# Fitting a minibinder to DNA polymerase III subunit gamma/tau

A tryptophan on a helix is the landmark of this site on DNA polymerase III subunit gamma/tau from Actinomycetes. Nearby loops offer phenylalanines, a histidine and several charged side chains.

The target sequence, which may be a single domain: MDNLEAPTPQTSGSDLTLDAIKAEWNQLLDQLESRSRTLWLIFFDARLASFDGEVLKLDFRDADKFSTSHDFAFVRDQSKLAILEEIALSIYKVPIKIEVLEFNK

The starting 91-residue minibinder: SKLEKEELAEEEELRLLELLIASHAVNLVQRYENGEILEIEEEEYKTRVRRFKKSLGEELVERMFSIVRRNPGNPEKAMEEIMAVGGLSLQ

The two are predicted to dock like this:
């Protein structure tokens, strides 16, 4: 037995796909809501835009579509994203980074 | 000082909660009823509406949606009216 055998693509990485993430996303949102209704309201209307095997990008264009006097981008901060990442780890069993697609003012 | 900071954080969180609720009520109705092209599929949109109702209560959500529908093209006025109702209900 030696190291000449190539490791499988899954030895250290994840074969998790965007579709697999989407399939369990409502369970993630349920857990988020059980911690805080405000956190759930912040994130529940996100579109899961892309996943490259490490980073999930969230898109809030639909949630922000009709301008009001308020810009909710500032409430989607790193401490709240870390909570999503914690819950995602418990559901998907692999670490996922979660980032928001955003534009600076 | 610790009590004052905690009370300010609670007031700010309640206001954020009310703003989020009102903004979602506006966006959920206006996206669907305006025939806007949605980034998400219609079935996912219907699921979000159902979960919104389950989370906040069907009666409150139906009141908010009614406010949005009677203010077509004026989401800011709809939001202001919802805030008046939501503030009474949430406080």
């Amino acid at each position: 037995m030696d190291n000449l055998e190539a490791p499988t693509p899954q030895t250290s990485g994840s074969d998790l796909t965007l579709d697999a993430i989407k399939a369990e996303w409502n369970q993630l949102l349920d857990q988020l809501e059980s911690r805080s209704r405000t956190l759930w309201l912040i994130f529940f209307d996100a579109r899961l835009a892309s996943f490259d095997g490490e980073v999930l990008k969230l898109d809030f264009r639909d949630a922000d579509k009709f301008s009001t006097s308020h810009d909710f981008a500032f409430v989607r901060d790193q401490s709240k994203l870390a909570i999503l990442e914690e819950i995602a780890l418990s559901i998907y069993k692999v670490p996922i980074k979660i980032e928001v697609l955003e534009f600076n003012k | 000082s610790k009590l004052e900071k905690e009370e300010l954080a609670e007031e700010e969180e309640l206001r954020l909660l009310e703003l989020l609720i009102a903004s979602h009520a506006v966006n959920l109705v206006q996206r669907y009823e305006n025939g806007e092209i949605l980034e998400i599929e219609e079935e996912e949109y219907k699921t979000r509406v159902r979960r919104f109702k389950k989370s906040l209560g069907e009666e409150l959500v139906e009141r908010m949606f009614s406010i949005v529908r009677r203010n077509p093209g004026n989401p800011e006025k709809a939001m202001e009216e919802i805030m008046a109702v939501g503030g009474l209900s949430l406080q």

All structures and binding effects here are computed, not measured. Each variant is compared with the parent sequence, the best design up to that point.

## 1. R31N

Binder R31, on helix 1, forms a salt bridge with target D45 and a hydrogen bond to the D62 backbone. What does R31N do?

Predicted affinity is about the same, and the parent sequence stays. Asparagine gives up the bridge but keeps the backbone bond and touches target F66, suggesting that this charge is dispensable.

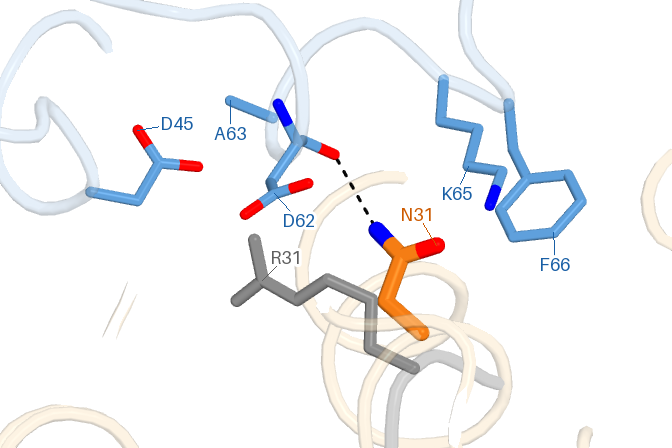
R31N, with the old side chain gray, the new one orange, and target residues including D45, D62 and F66 blue. In every panel, a dashed line is a polar contact in that particular model; some don't hold up in repeat predictions, and the text doesn't count them.

## 2. M79F

On helix 4, binder M79 only grazes target T68 and H70. How does M79F fare?

The replacement is predicted to stabilize the complex and is carried forward. F79 rests against target H70, probably because a broad, rigid ring meets histidine better than a flexible chain does.

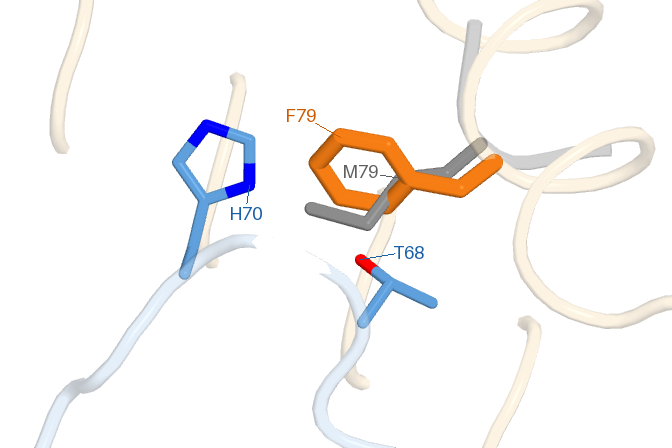
M79F beside target T68 and H70.

## 3. E36A, R48T, S55I

Binder loop residue E36 pairs with target K65. On helix 2, R48 bridges to target D45 and bonds to the D45 and A46 backbone, while binder S55 bonds to target E33 and R37 and touches W40. What follows from E36A, R48T and S55I?

The variant is computed to be unfavorable. A36 has no lasting contact, T48 meets target F44, and I55 lies against target E33 and W40. Lost polar contacts are a likely cause, though no single replacement can be blamed.

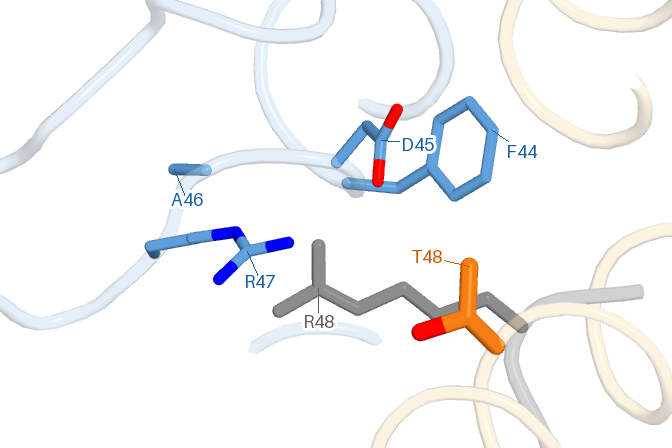
R48T near target F44, D45 and A46.

## 4. L28Q, E39K, R48F

Binder L28 on helix 1 brushes target F44 and D45, E39 on helix 2 brushes target R47 and D62, and R48 holds target D45 and A46. What happens with L28Q, E39K and R48F?

Predicted affinity falls sharply. Q28 remains marginal, K39 finds no steady partner, and F48 trades polar bonds for packing against target F44. Binder R31 also ends up near the like-charged target R47. Both lost bonds and repulsion may contribute.

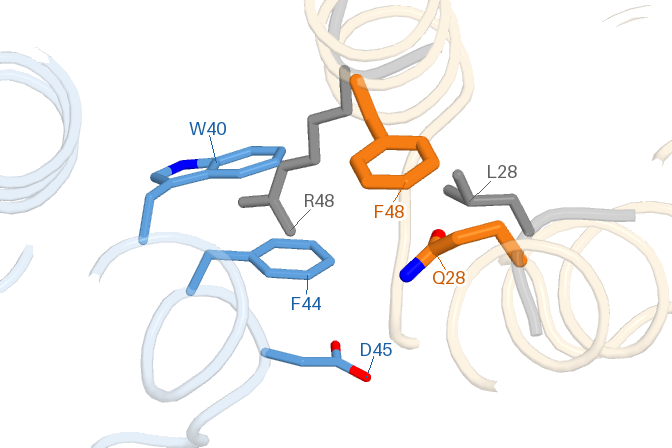
R48F and L28Q near target W40, F44 and D45, with the old binder overlaid on the new pose.

## 5. F52M

Binder F52, on helix 2, sits against target W40, L41 and F44. What is the effect of F52M?

It is predicted to be severely damaging. Methionine only skims target W40, so it apparently fails to cover the hydrophobic patch as the ring does.

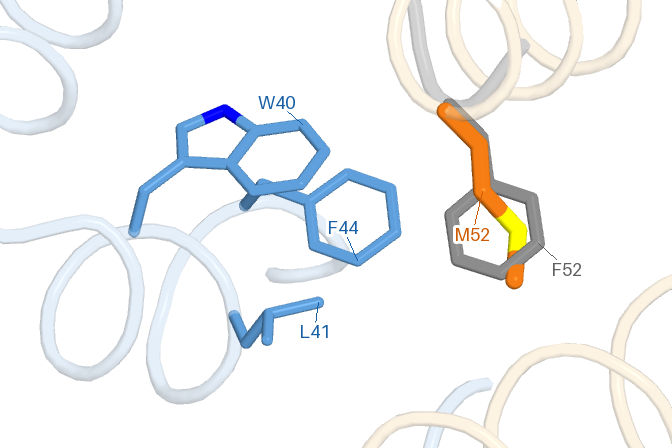
F52M with target W40, L41 and F44.

## 6. L17N, L19M, F52V

On binder helix 1, L17 touches target L41 and L19 touches target H70 and F72, while binder F52 covers the tryptophan patch. How do L17N, L19M and F52V fare together?

They are predicted to destabilize the complex. N17 hydrogen-bonds to target T38, M19 keeps the same partners, and V52 reaches target W40 and F44. Positions 17 and 52 both let go of target L41, a plausible but unisolated cause.

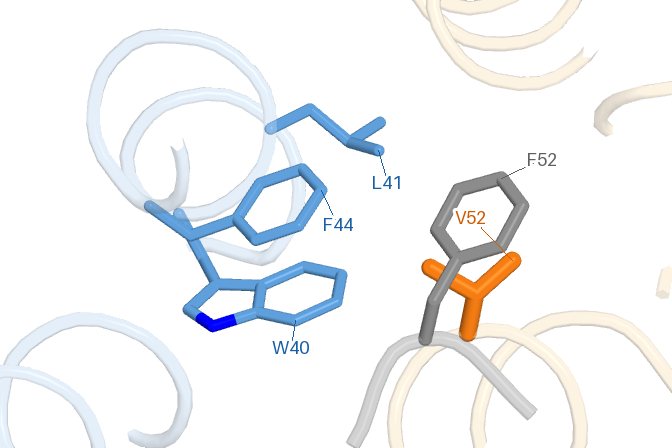
F52V with target W40, L41 and F44.

## 7. L19Y

Binder L19 lies against target H70 and F72. What does L19Y bring?

The result is computed to be strongly unfavorable. Tyrosine keeps both partners and adds a hydrogen bond to target H70, so the contacts do not explain the loss. Its bulk may fit poorly.

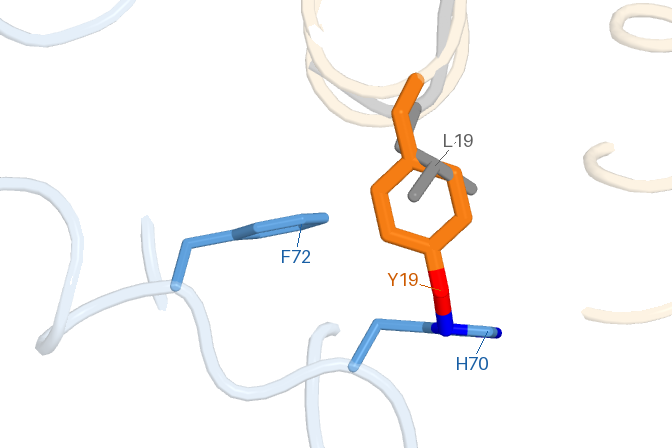
L19Y beside target H70 and F72.

## 8. F79H

Binder F79 leans on target H70. How does F79H compare?

Predicted affinity falls. H79 leaves target H70 and merely grazes T68. Together with the methionine result, this suggests a preference for a large nonpolar ring.

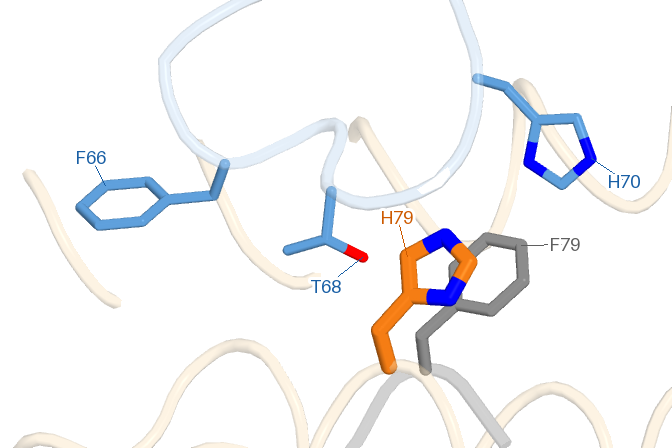
F79H near target F66, T68 and H70.

## 9. L19I, Q30L, R48Y

Binder L19 touches target H70 and F72, Q30 on helix 1 touches target F66, and R48 bonds to target D45 and A46. What comes of L19I, Q30L and R48Y?

This combination is predicted to be damaging. I19 and L30 keep the same partners, whereas Y48 exchanges its polar contacts for target F44. That makes position 48 the likeliest cause, although it is not tested alone here.

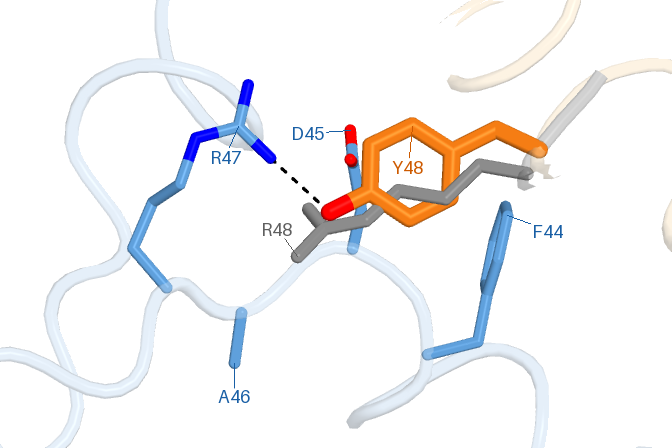
R48Y near target F44, D45 and A46.

## 10. L90Q

Binder L90, in the terminal loop, has no lasting target contact. Does L90Q matter?

It is predicted to be tolerated, with little change, and is not kept. Glutamine makes no steady contact either, as expected for a position outside the interface.

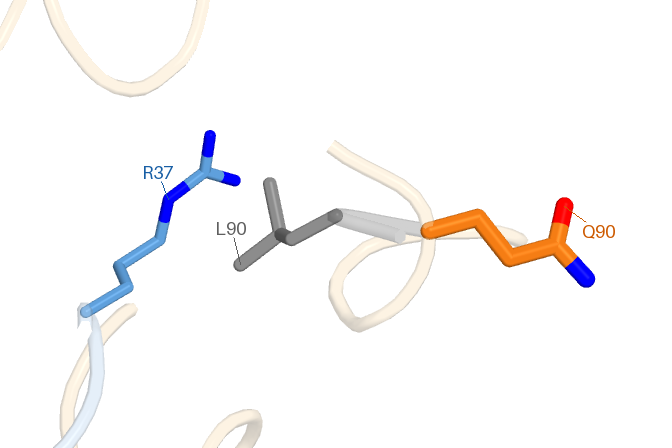
L90Q shown with target R37.

## 11. L16I

Binder L16, on helix 1, nestles among target T38, F72 and V75. What does L16I do?

The replacement is computed to be unfavorable. I16 touches target F74 instead, and binder L20 loses target L41. Branching closer to the backbone probably disturbs the local fit.

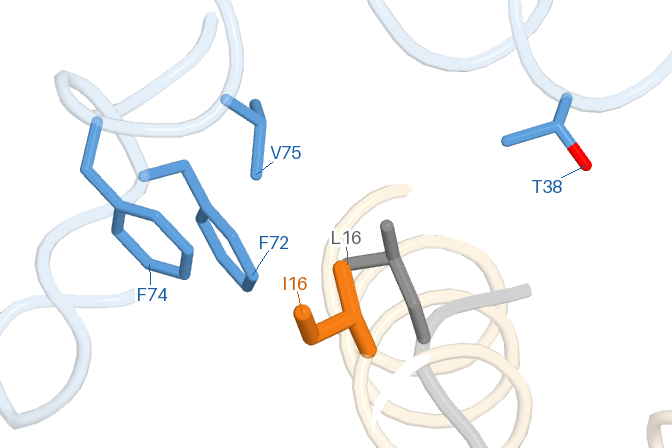
L16I among target T38, F72, F74 and V75.

## 12. L17M

Binder L17 contacts target L41. What happens with L17M?

Predicted affinity rises, and this variant becomes the parent sequence. M17 spans target R37, T38 and L41. Its longer, flexible chain seems to follow the target helix well enough to offset contacts lost elsewhere, including packing of binder H24 and F52 against target L41.

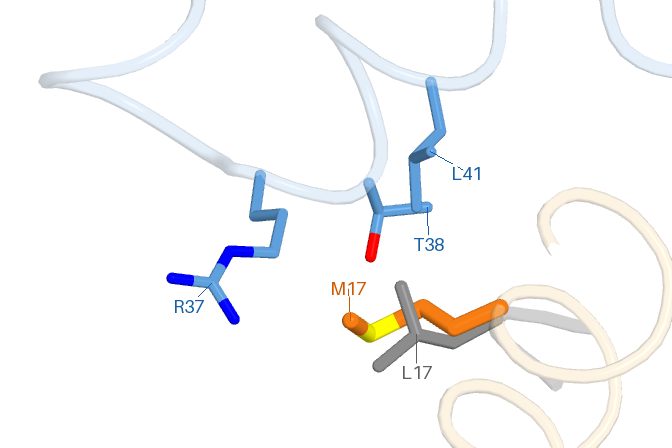
L17M beside target R37, T38 and L41.

## 13. R48K

Binder R48 has a salt bridge to target D45 and bonds to the D45 and A46 backbone. How does R48K fare?

The change is computed to be roughly neutral and is not adopted. Lysine loses the backbone bonds but keeps the bridge. Charge therefore appears to be what matters, consistent with the losses in variants carrying threonine, phenylalanine or tyrosine here.

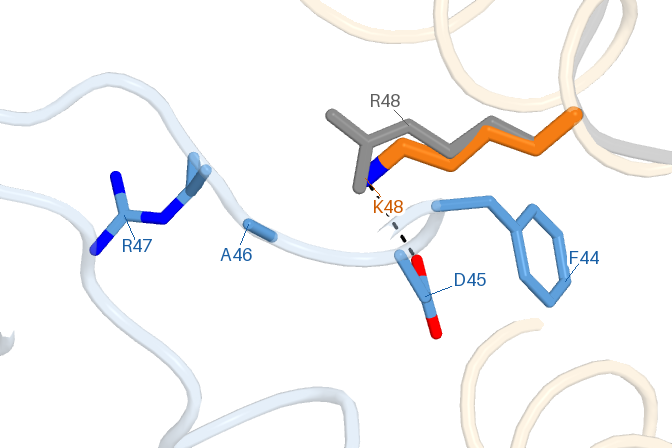
R48K near target D45 and A46.

## 14. Q30L, E36L, R48K

Binder Q30 touches target F66, while binder E36 and R48 form salt bridges with target K65 and D45, respectively. What do Q30L, E36L and R48K do together?

They are predicted to be advantageous, and all enter the parent sequence. L30 stays on target F66, L36 swaps its bridge for packing against target K65 and F66, and K48 holds target D45. Since R48K alone is neutral, the gain plausibly comes from nonpolar cover around target F66, though neither leucine is isolated.

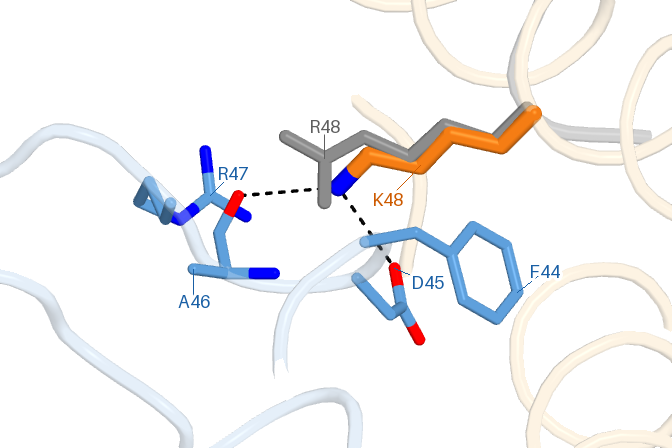
R48K with target F44, D45, A46 and R47.

## 15. K48R, L56F, A84V

Binder K48 pairs with target D45, L56 on helix 2 grazes target R37, and A84 on helix 4 has no steady contact. What follows from K48R, L56F and A84V?

The variant is predicted to destabilize the complex. R48 regains its backbone bonds, F56 meets target R37 and L41, and V84 stays out of contact. Elsewhere, binder S23 loses its bond to target S67 and F52 shifts from target F44 to W40. These shifts may outweigh the gains, but the cause is unclear.

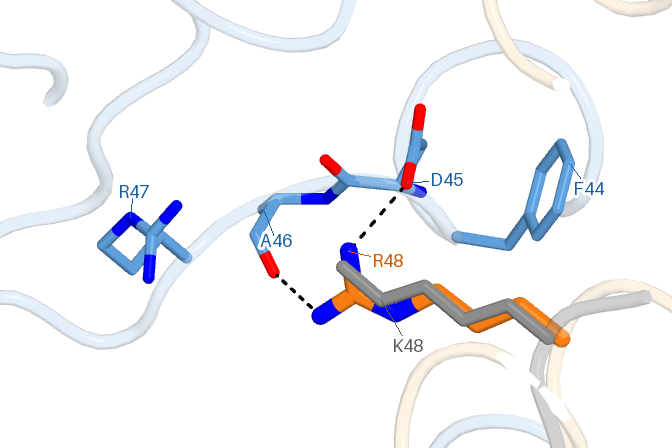
K48R near target F44, D45 and A46.

## 16. N27E

Binder N27, on helix 1, hydrogen-bonds to target S67 and the backbone of A63, K65 and F66. What is the effect of N27E?

Predicted affinity holds about level, and the parent sequence keeps N27. Glutamate bonds to target S67 and the backbone of K65, F66 and S67, apparently building a comparable network.

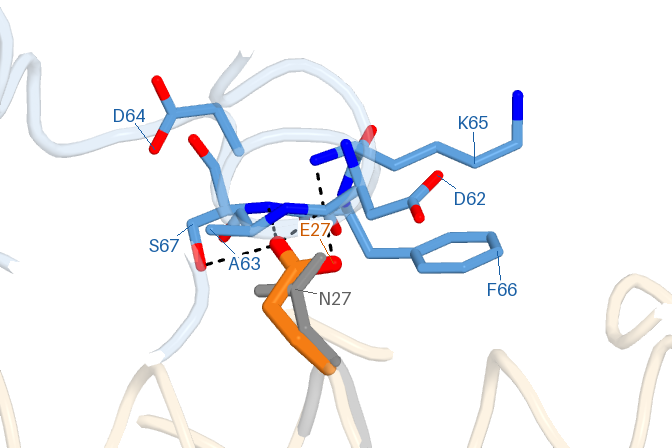
N27E beside target residues D62 through S67.

## 17. N27I

Binder N27 has the same bonds to target A63, K65, F66 and S67. How does N27I compare?

It is computed to be highly unfavorable. Isoleucine touches only target A63, and binder S23 and R31 lose their bonds to target S67 and D62. Given that glutamate is tolerated, hydrogen bonding seems to be the requirement here.

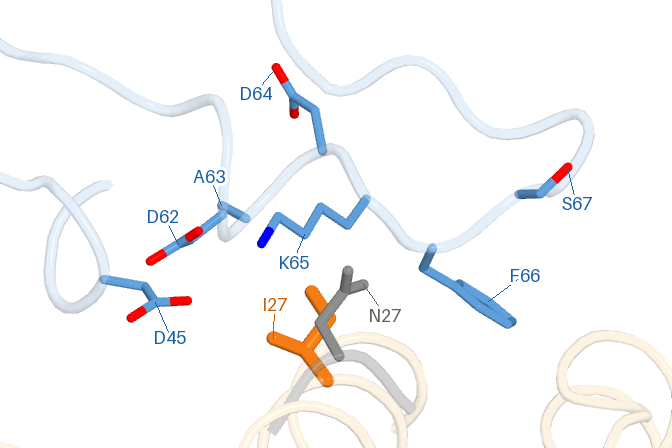
N27I near target A63, K65, F66 and S67.

## The resulting design

The best design is variant 14, which carries L17M, Q30L, E36L, R48K and M79F. It is predicted to be far more favorable than the start, with a confidently modelled interface.

Its sequence: SKLEKEELAEEEELRLMELLIASHAVNLVLRYENGLILEIEEEEYKTKVRRFKKSLGEELVERMFSIVRRNPGNPEKAFEEIMAVGGLSLQ

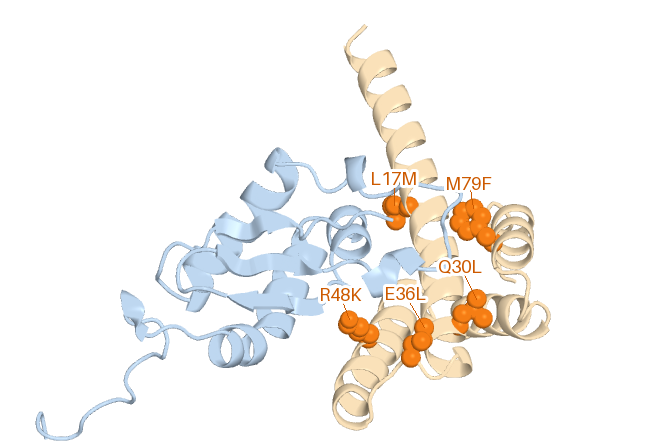
The final complex, with the target pale blue, the binder pale orange and side chains that differ from the start as orange spheres.

## What this target wants

The predictions favor nonpolar side chains of particular shapes: leucines at binder positions 16 and 19 around target F72, methionine at 17 along target R37, T38 and L41, and phenylalanines at 52 and 79 against target F44 and H70. Leucines at 30 and 36 are favored together near target F66.

They also favor a hydrogen-bonding side chain at binder position 27 and a positive charge at 48, facing target D45. Positions 31 and 90 appear more forgiving.

The computed results argue against isoleucine at binder position 16 or 27, tyrosine at 19, methionine at 52 and histidine at 79. Uncharged residues at 48 also look unfavorable, although they appear only alongside other replacements.